Substitutions in a minibinder against the transcription factor Pcc1

The most distinctive feature of this site is a phenylalanine on a target helix, an aromatic side chain with charged neighbors, close to a strand that the binder extends. The target is the transcription factor Pcc1 from a Candidatus Woesearchaeota archaeon, possibly one domain of it. The binder is a 72-residue minibinder.

Target sequence: MDYTCELIINLDCKEVEHFYKSLLPELENGERDRCEFSVHKLKDKIKINIKAKDSVALRATLNNITKLFTVYEKIAQTRNSGF

Starting binder sequence: SPYMEITITKPKPKPGKPPKPRRAAAKIFFEDNRLYIEIGRIDENGNPEFVGQIDDEDGYLDELFEVLDKQQ

Predicted starting complex, target first:
């Protein structure tokens, strides 16, 4: 495993559980053979440690998590904007 | 405000000579409904030193890995 990565995703306490439940399937469907994951759910954050075989595996994983986070936040902003 | 912080480390591949592990960091957040991504190096104290800012969630990984790979 040539790469390690730490992600900290800071969320409102009321949204941590919902995001966590969305996150787990994305990690399970991802690069399981080329990445090892450790996920820790806290009150207002989620910590993810990733060990990746190479940069391609890490990029794919980070891209998937980034898209989940940004989509989740864009939806939250839409609710708050009063559509 | 919600945000995501990323720290990437490439550990030393071999013993003997101590090149420092290469590390790069990013912070992804929203302000005024706009996406911001800060990218930078990790200093000697473990703190990110952000050197660039982009708003492209699809392209930031190229910049992040470039920062990582330019280190000794």

That phenylalanine is target F69. In the starting model, the binder's P2, M4 and I28 all rested against it, and target E73 and K74 lay farther along the same helix. The binder's first strand ran beside the target strand from D2 to N10, joined to it by backbone hydrogen bonds. Its I6 and I8 faced target L58 and L62 on another helix, where the binder's own helix added L61, D62 and F65. All of the structures and all of the binding effects described here were computed; none was measured. The starting design was the first template, and each mutant was compared with the template of its moment.

Mutant 1. The substitutions were S to H at position 1, in the loop before the first strand, and E to R at position 5, within that strand. Together they were predicted to be tolerated, with no clear change, and the template stayed as it was. S1 had only grazed target N10, and H1 did the same. E5 had met target I8 through a backbone hydrogen bond, which R5 kept. Reversing the charge probably mattered little because this contact ran through the backbone rather than the side chain.

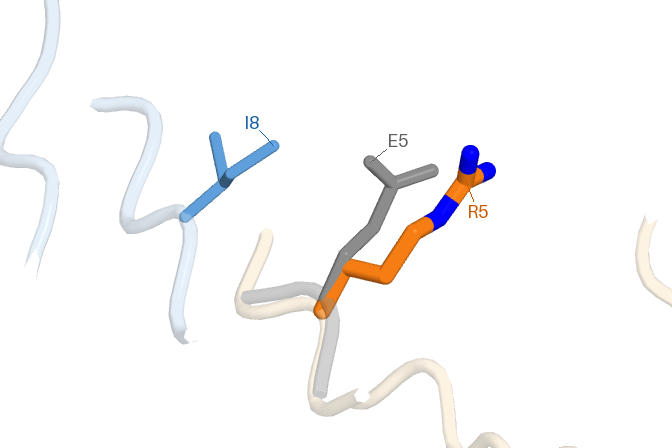
Close-up of E to R at position 5, with the old side chain in gray, the new one in orange and target I8 in blue. Here and below, any dashes link polar atoms that lie close in one sampled model; the text counts only contacts that most of the models share.

Mutant 2. Two strand residues changed: M to W at position 4 and I to V at position 8. The pair was predicted to be damaging, and the template was kept. M4 had packed against target I9, T66 and F69; W4 held these and added L7 and I65. V8 still met target C5 and L58 but lost L62, which the binder's I6 also lost. The shorter valine may have filled the greasy patch less well, though the two substitutions were not separated.

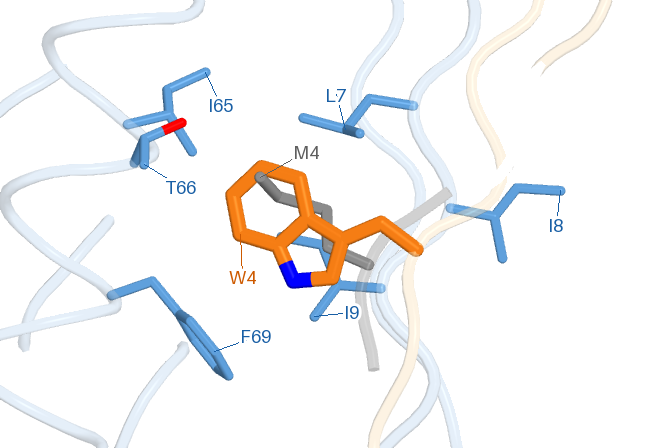
Close-up of M to W at position 4, with target L7, I8, I9, I65, T66 and F69.

Mutant 3. This one combined E to D at position 5 with F to W at position 65, on the binder's helix. It was expected to bind about as well as the template, which was not replaced. D5 preserved the backbone hydrogen bond to target I8. W65 kept F65's contacts with target Y3, S55, L58 and R59 and reached L62 as well, while the binder's I8 lost L58 and its L68 lost target Y3. One large aromatic side chain had replaced another, which plausibly explains the small effect.

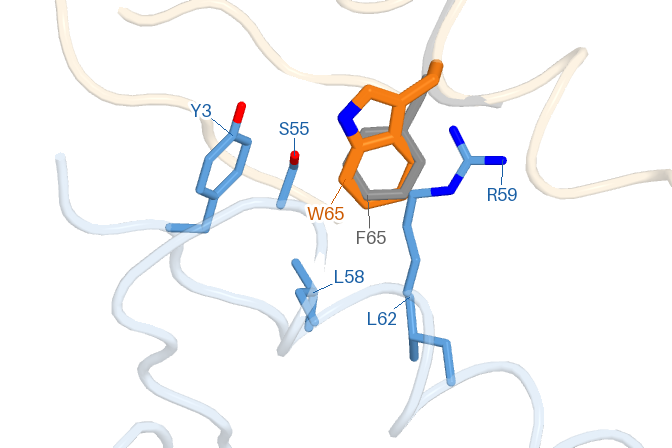
Close-up of F to W at position 65, with target Y3, S55, L58, R59 and L62.

Mutant 4. Here I became A at position 6 in the first strand, and F became M at position 30 in the second. The prediction was again neutral, so the template did not change. I6 had packed on target L7 and L62, whereas A6 only brushed that area. F30 had lain along target T70, E73, K74 and Q77; M30 kept T70 and K74. The binder's M4 picked up target L7, which may have offset part of the loss, but the contacts do not settle the matter.

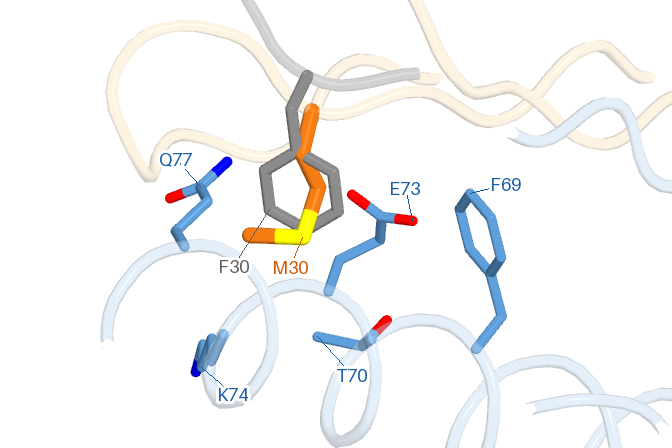
Close-up of F to M at position 30, with target F69, T70, E73, K74 and Q77.

Mutant 5. I to T at position 8 was paired with L to I at position 61, on the binder's helix. The combination was predicted to be damaging and was dropped. I8 had packed on target C5, L58 and L62, but T8 kept only C5. I61 held on to target L62 and N63 and gave up R59. A likely reason is that threonine, smaller and more polar than isoleucine, suited the oily surface poorly; the change at position 61 may have contributed.

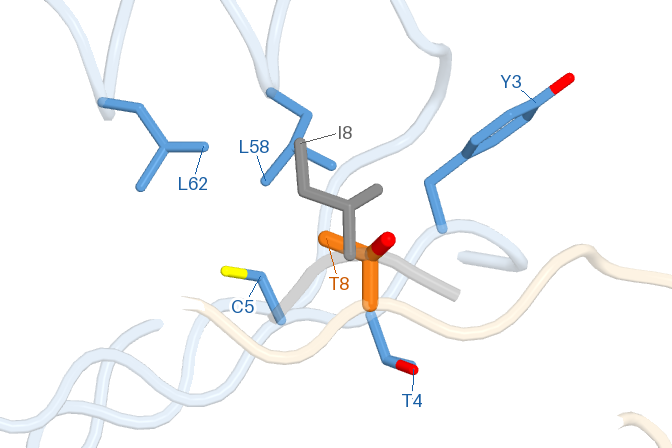
Close-up of I to T at position 8, with target Y3, T4, C5, L58 and L62.

Mutant 6. Four substitutions came together: P to I at position 2, T to I at position 7, N to G at position 33 and K to N at position 70. As a set they were predicted to be tolerated, without displacing the template. I2 stayed against target F69 and E73 and also reached L11 and D12. Position 7 kept its backbone hydrogen bond to target E6. G33 merely grazed target Q77, where N33 had packed, and position 70 touched nothing on the target before or after. The added contacts at position 2 may have balanced the loss at 33.

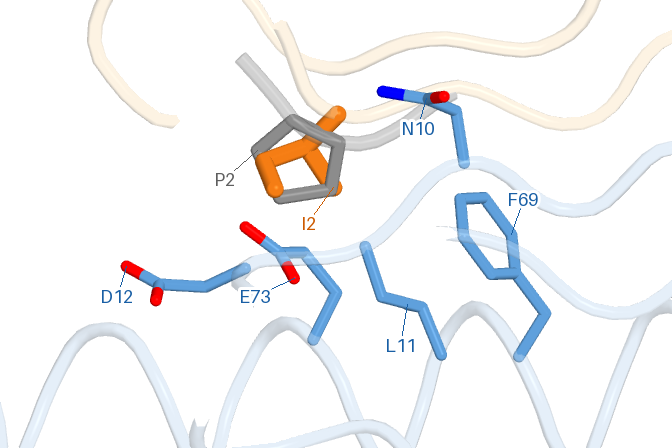
Close-up of P to I at position 2, with target N10, L11, D12, F69 and E73.

Mutant 7. The substitutions were N to S at position 33 and E to D at position 57, both in loops. Little change was predicted, and the template stood. S33 made only slight contact with target Q77. E57 had bonded to target T70 and formed a salt bridge with K74; D57 kept the T70 hydrogen bond and paired with K67 instead. Aspartate is shorter but carries the same negative charge, so exchanging one lysine for another probably cost little.

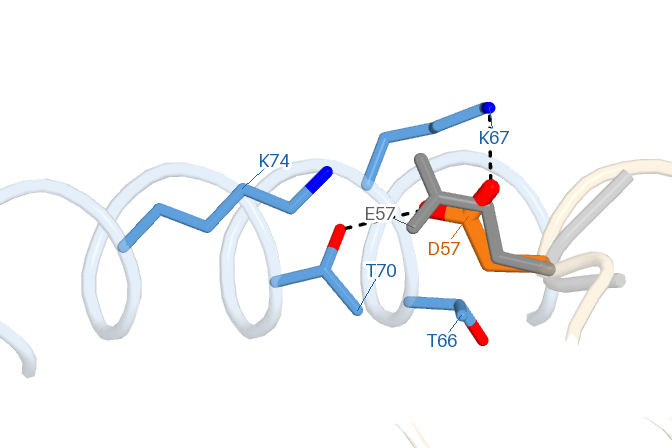
Close-up of E to D at position 57, with target T66, K67, T70 and K74.

Mutant 8. Four first-strand residues changed at once: Y to W at position 3, I to T at position 8, T to F at position 9 and K to F at position 10. The set was predicted to be strongly damaging and was discarded. W3 still packed on and paired with target N10, F9 kept its backbone hydrogen bond to target T4, and F10 still packed on target Y3. T8, however, lost target L58 and L62, and the binder's F65 and L68 both lost target Y3. The polar threonine may have been part of the problem, but the contacts cannot divide the blame.

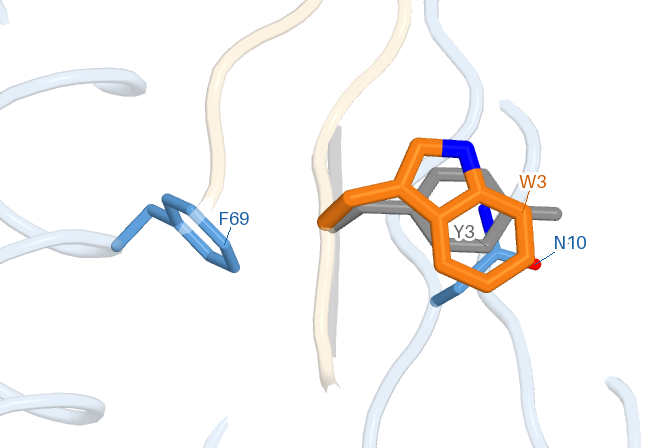
Close-up of Y to W at position 3, with target N10 and F69.

Mutant 9. The changes were P to R at position 2, K to H at position 10, I to T at position 54 and E to V at position 57. Together they were predicted to be advantageous, and this mutant became the new template. R2 packed on target L11, E15 and F69 and formed salt bridges with D12, E15 and E73. H10 still packed on target Y3, and position 54 had no steady target contact either way. V57 gave up the bonds to target T70 and K74 and packed on K67. A positive arginine among three acidic residues is a plausible source of the gain, although no single substitution was isolated.

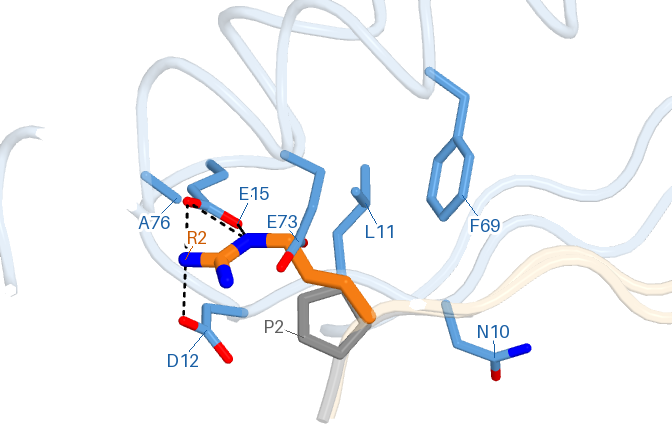
Close-up of P to R at position 2, with target N10, L11, D12, E15, F69, E73 and A76.

Mutant 10. On the new template, S became Y at position 1 and M became L at position 4. This pair was predicted to be damaging, so the template was retained. Y1 gained a backbone hydrogen bond to target N10, where S1 had only grazed N10 and L11. L4 kept target I9, T66 and F69 and added L7, while the binder's I8 lost L62. Contacts were gained as well as lost, and they do not explain the result.

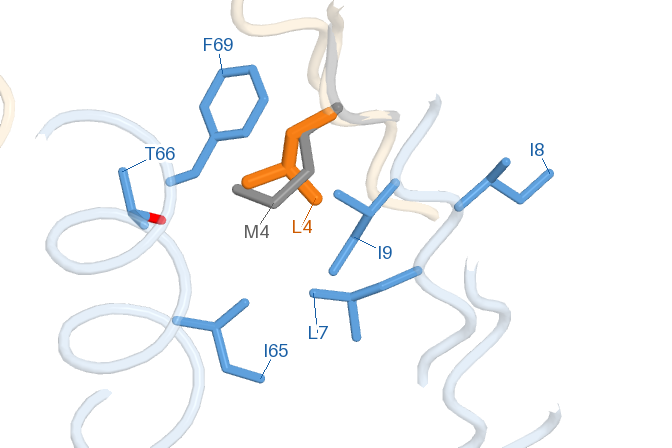
Close-up of M to L at position 4, with target L7, I8, I9, I65, T66 and F69.

Mutant 11. S to I at position 1 was joined by F to N at position 65. The outcome was predicted to be damaging, and the template remained. I1 still made only light contact, now with target N10, L11 and D12. F65 had packed on target Y3, S55, L58 and R59, but N65 only grazed S55. The binder's L68 also lost target Y3. Losing a large aromatic side chain for a small polar one is the likeliest reason, with the caveat that position 1 changed too.

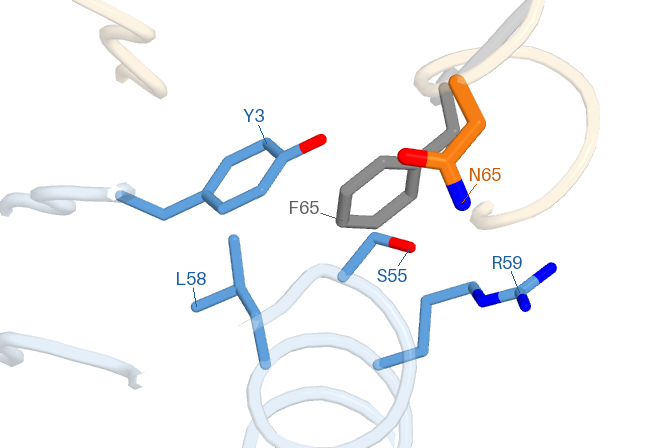
Close-up of F to N at position 65, with target Y3, S55, L58 and R59.

Mutant 12. This mutant carried E to D at position 5 and F to S at position 30. It was predicted to be tolerated, level with the template, which was not updated. D5 again kept the backbone hydrogen bond to target I8. F30 had packed on target T70, E73 and K74; S30 replaced that with a hydrogen bond to E73. The binder's M4 and I6 each gained target L7, so new contacts elsewhere may have made up for the lost aromatic surface.

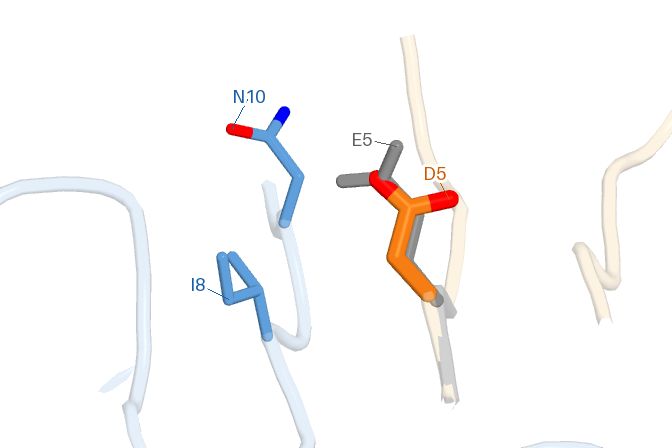
Close-up of E to D at position 5, with target I8 and N10.

Mutant 13. Four positions changed: S to D at position 1, E to L at position 5, I to R at position 6 and V to I at position 57. The set was predicted to be damaging and was not carried forward. The binder was modelled in a different pose, in which positions 1, 5 and 6 held no steady target contact. The backbone hydrogen bond between position 5 and target I8 was lost, as was I6's packing on L62. I57 packed on target T66, F69 and T70. A charged arginine in place of a greasy isoleucine may have helped to unseat the strand, but the altered pose prevents a residue-by-residue reading.

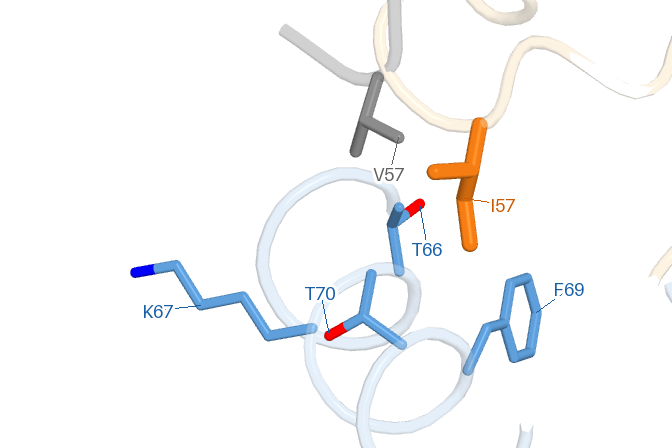
Close-up of V to I at position 57, with target T66, K67, F69 and T70.

Mutant 14. The two substitutions were A to I at position 25, in the second strand, and N to G at position 33. The pair was predicted to be strongly damaging, and the template was kept. Position 25 touched nothing on the target before or after. G33 only grazed target Q77, while the binder's M4 and I6 each gained L7. The contacts do not account for so large a drop. Glycine at 33 had been tolerated in an earlier set, so suspicion falls on the bulkier side chain at 25, perhaps through an effect inside the binder.

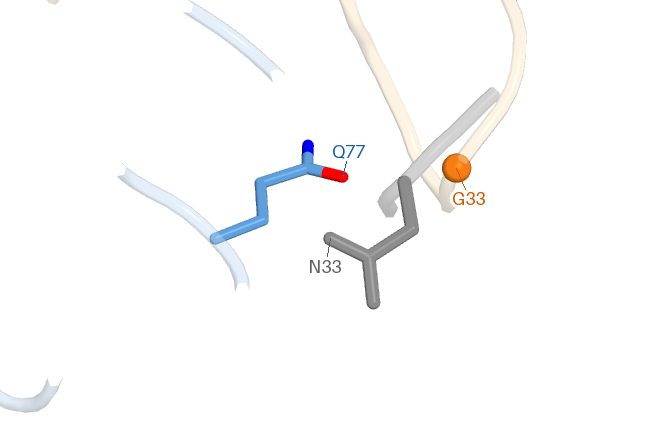
Close-up of N to G at position 33, with target Q77.

Mutant 15. P to K at position 11, in the loop after the first strand, was combined with Y to F at position 60, at the start of the binder's helix. The pair was predicted to be advantageous and became the new template. P11 had only packed on target D2; K11 added a backbone hydrogen bond to D2 and contact with T4. F60 lost the hydrogen bond to target T66 but still packed on it. Proline lacks the backbone N–H of other residues, so removing it may have allowed the extra pairing. The share owed to position 60 is unknown.

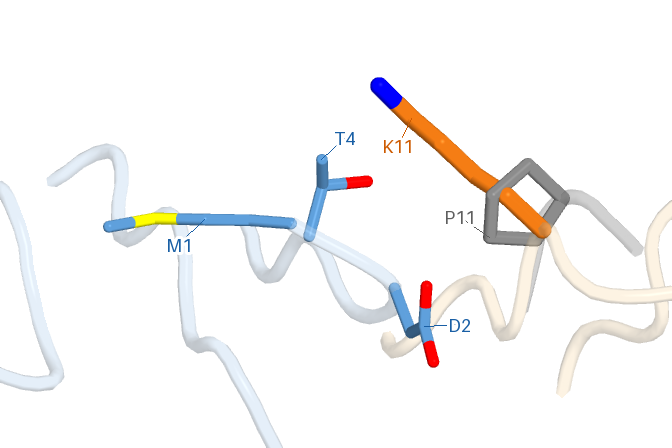
Close-up of P to K at position 11, with target M1, D2 and T4.

Mutant 16. The substitutions were R to S at position 2, Y to F at position 3, E to T at position 5 and L to V at position 35. No clear change was predicted, and the template stayed in place. S2 lost the salt bridges to target D12, E15 and E73, but hydrogen-bonded to E73 and packed on L11 and F69. F3 and T5 kept their backbone pairing with target N10 and I8. V35 lost a faint contact with T70. The new contacts at position 2 may have offset the missing charge.

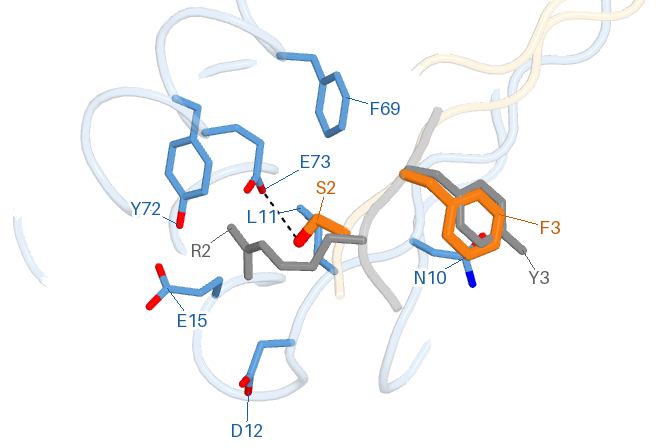
Close-up of R to S at position 2 and Y to F at position 3, with target N10, L11, D12, E15, F69, Y72 and E73.

The overall best was therefore the template set by mutant 15, which carried R2, H10, K11, T54, V57 and F60. It was predicted to bind better than the starting design, and its interface was modelled with confidence.

Final binder sequence: SRYMEITITHKKPKPGKPPKPRRAAAKIFFEDNRLYIEIGRIDENGNPEFVGQTDDVDGFLDELFEVLDKQQ

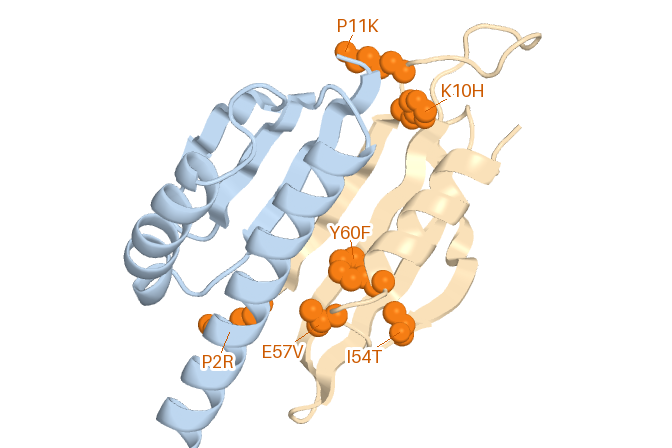
The whole final complex, with the target in pale blue, the binder in pale orange and the side chains that differ from the start as orange spheres.

What the predictions favor is a binder strand laid along target D2 to N10, with greasy side chains reaching the nearby helices. Position 8 gave the most consistent signal: isoleucine met target L58 and L62, and every mutant with valine or threonine there was predicted to be damaging, though never tested alone. Methionine is the safest choice at position 4, beside target F69, since the sets containing tryptophan or leucine both fared worse. Position 65 appears to need a large aromatic: tryptophan was tolerated, whereas the set with asparagine was not. Position 6 is less clear, because alanine was tolerated in one set, while arginine appeared in a damaging one with a changed pose.

Position 5 seems to serve mainly through its backbone, as arginine, aspartate and threonine were all tolerated there. Position 2 lies near target D12, E15 and E73, where arginine's positive charge fits well, yet isoleucine and serine also appeared in tolerated sets, so the charge looks helpful rather than essential. At position 11, lysine is favored over proline, with the credit shared with phenylalanine at 60. Positions 30 and 33 accepted smaller side chains. The main things to avoid are polar or shortened side chains facing target L58 and L62, several bulky changes along the first strand at once, and, more tentatively, added bulk at position 25, away from the target.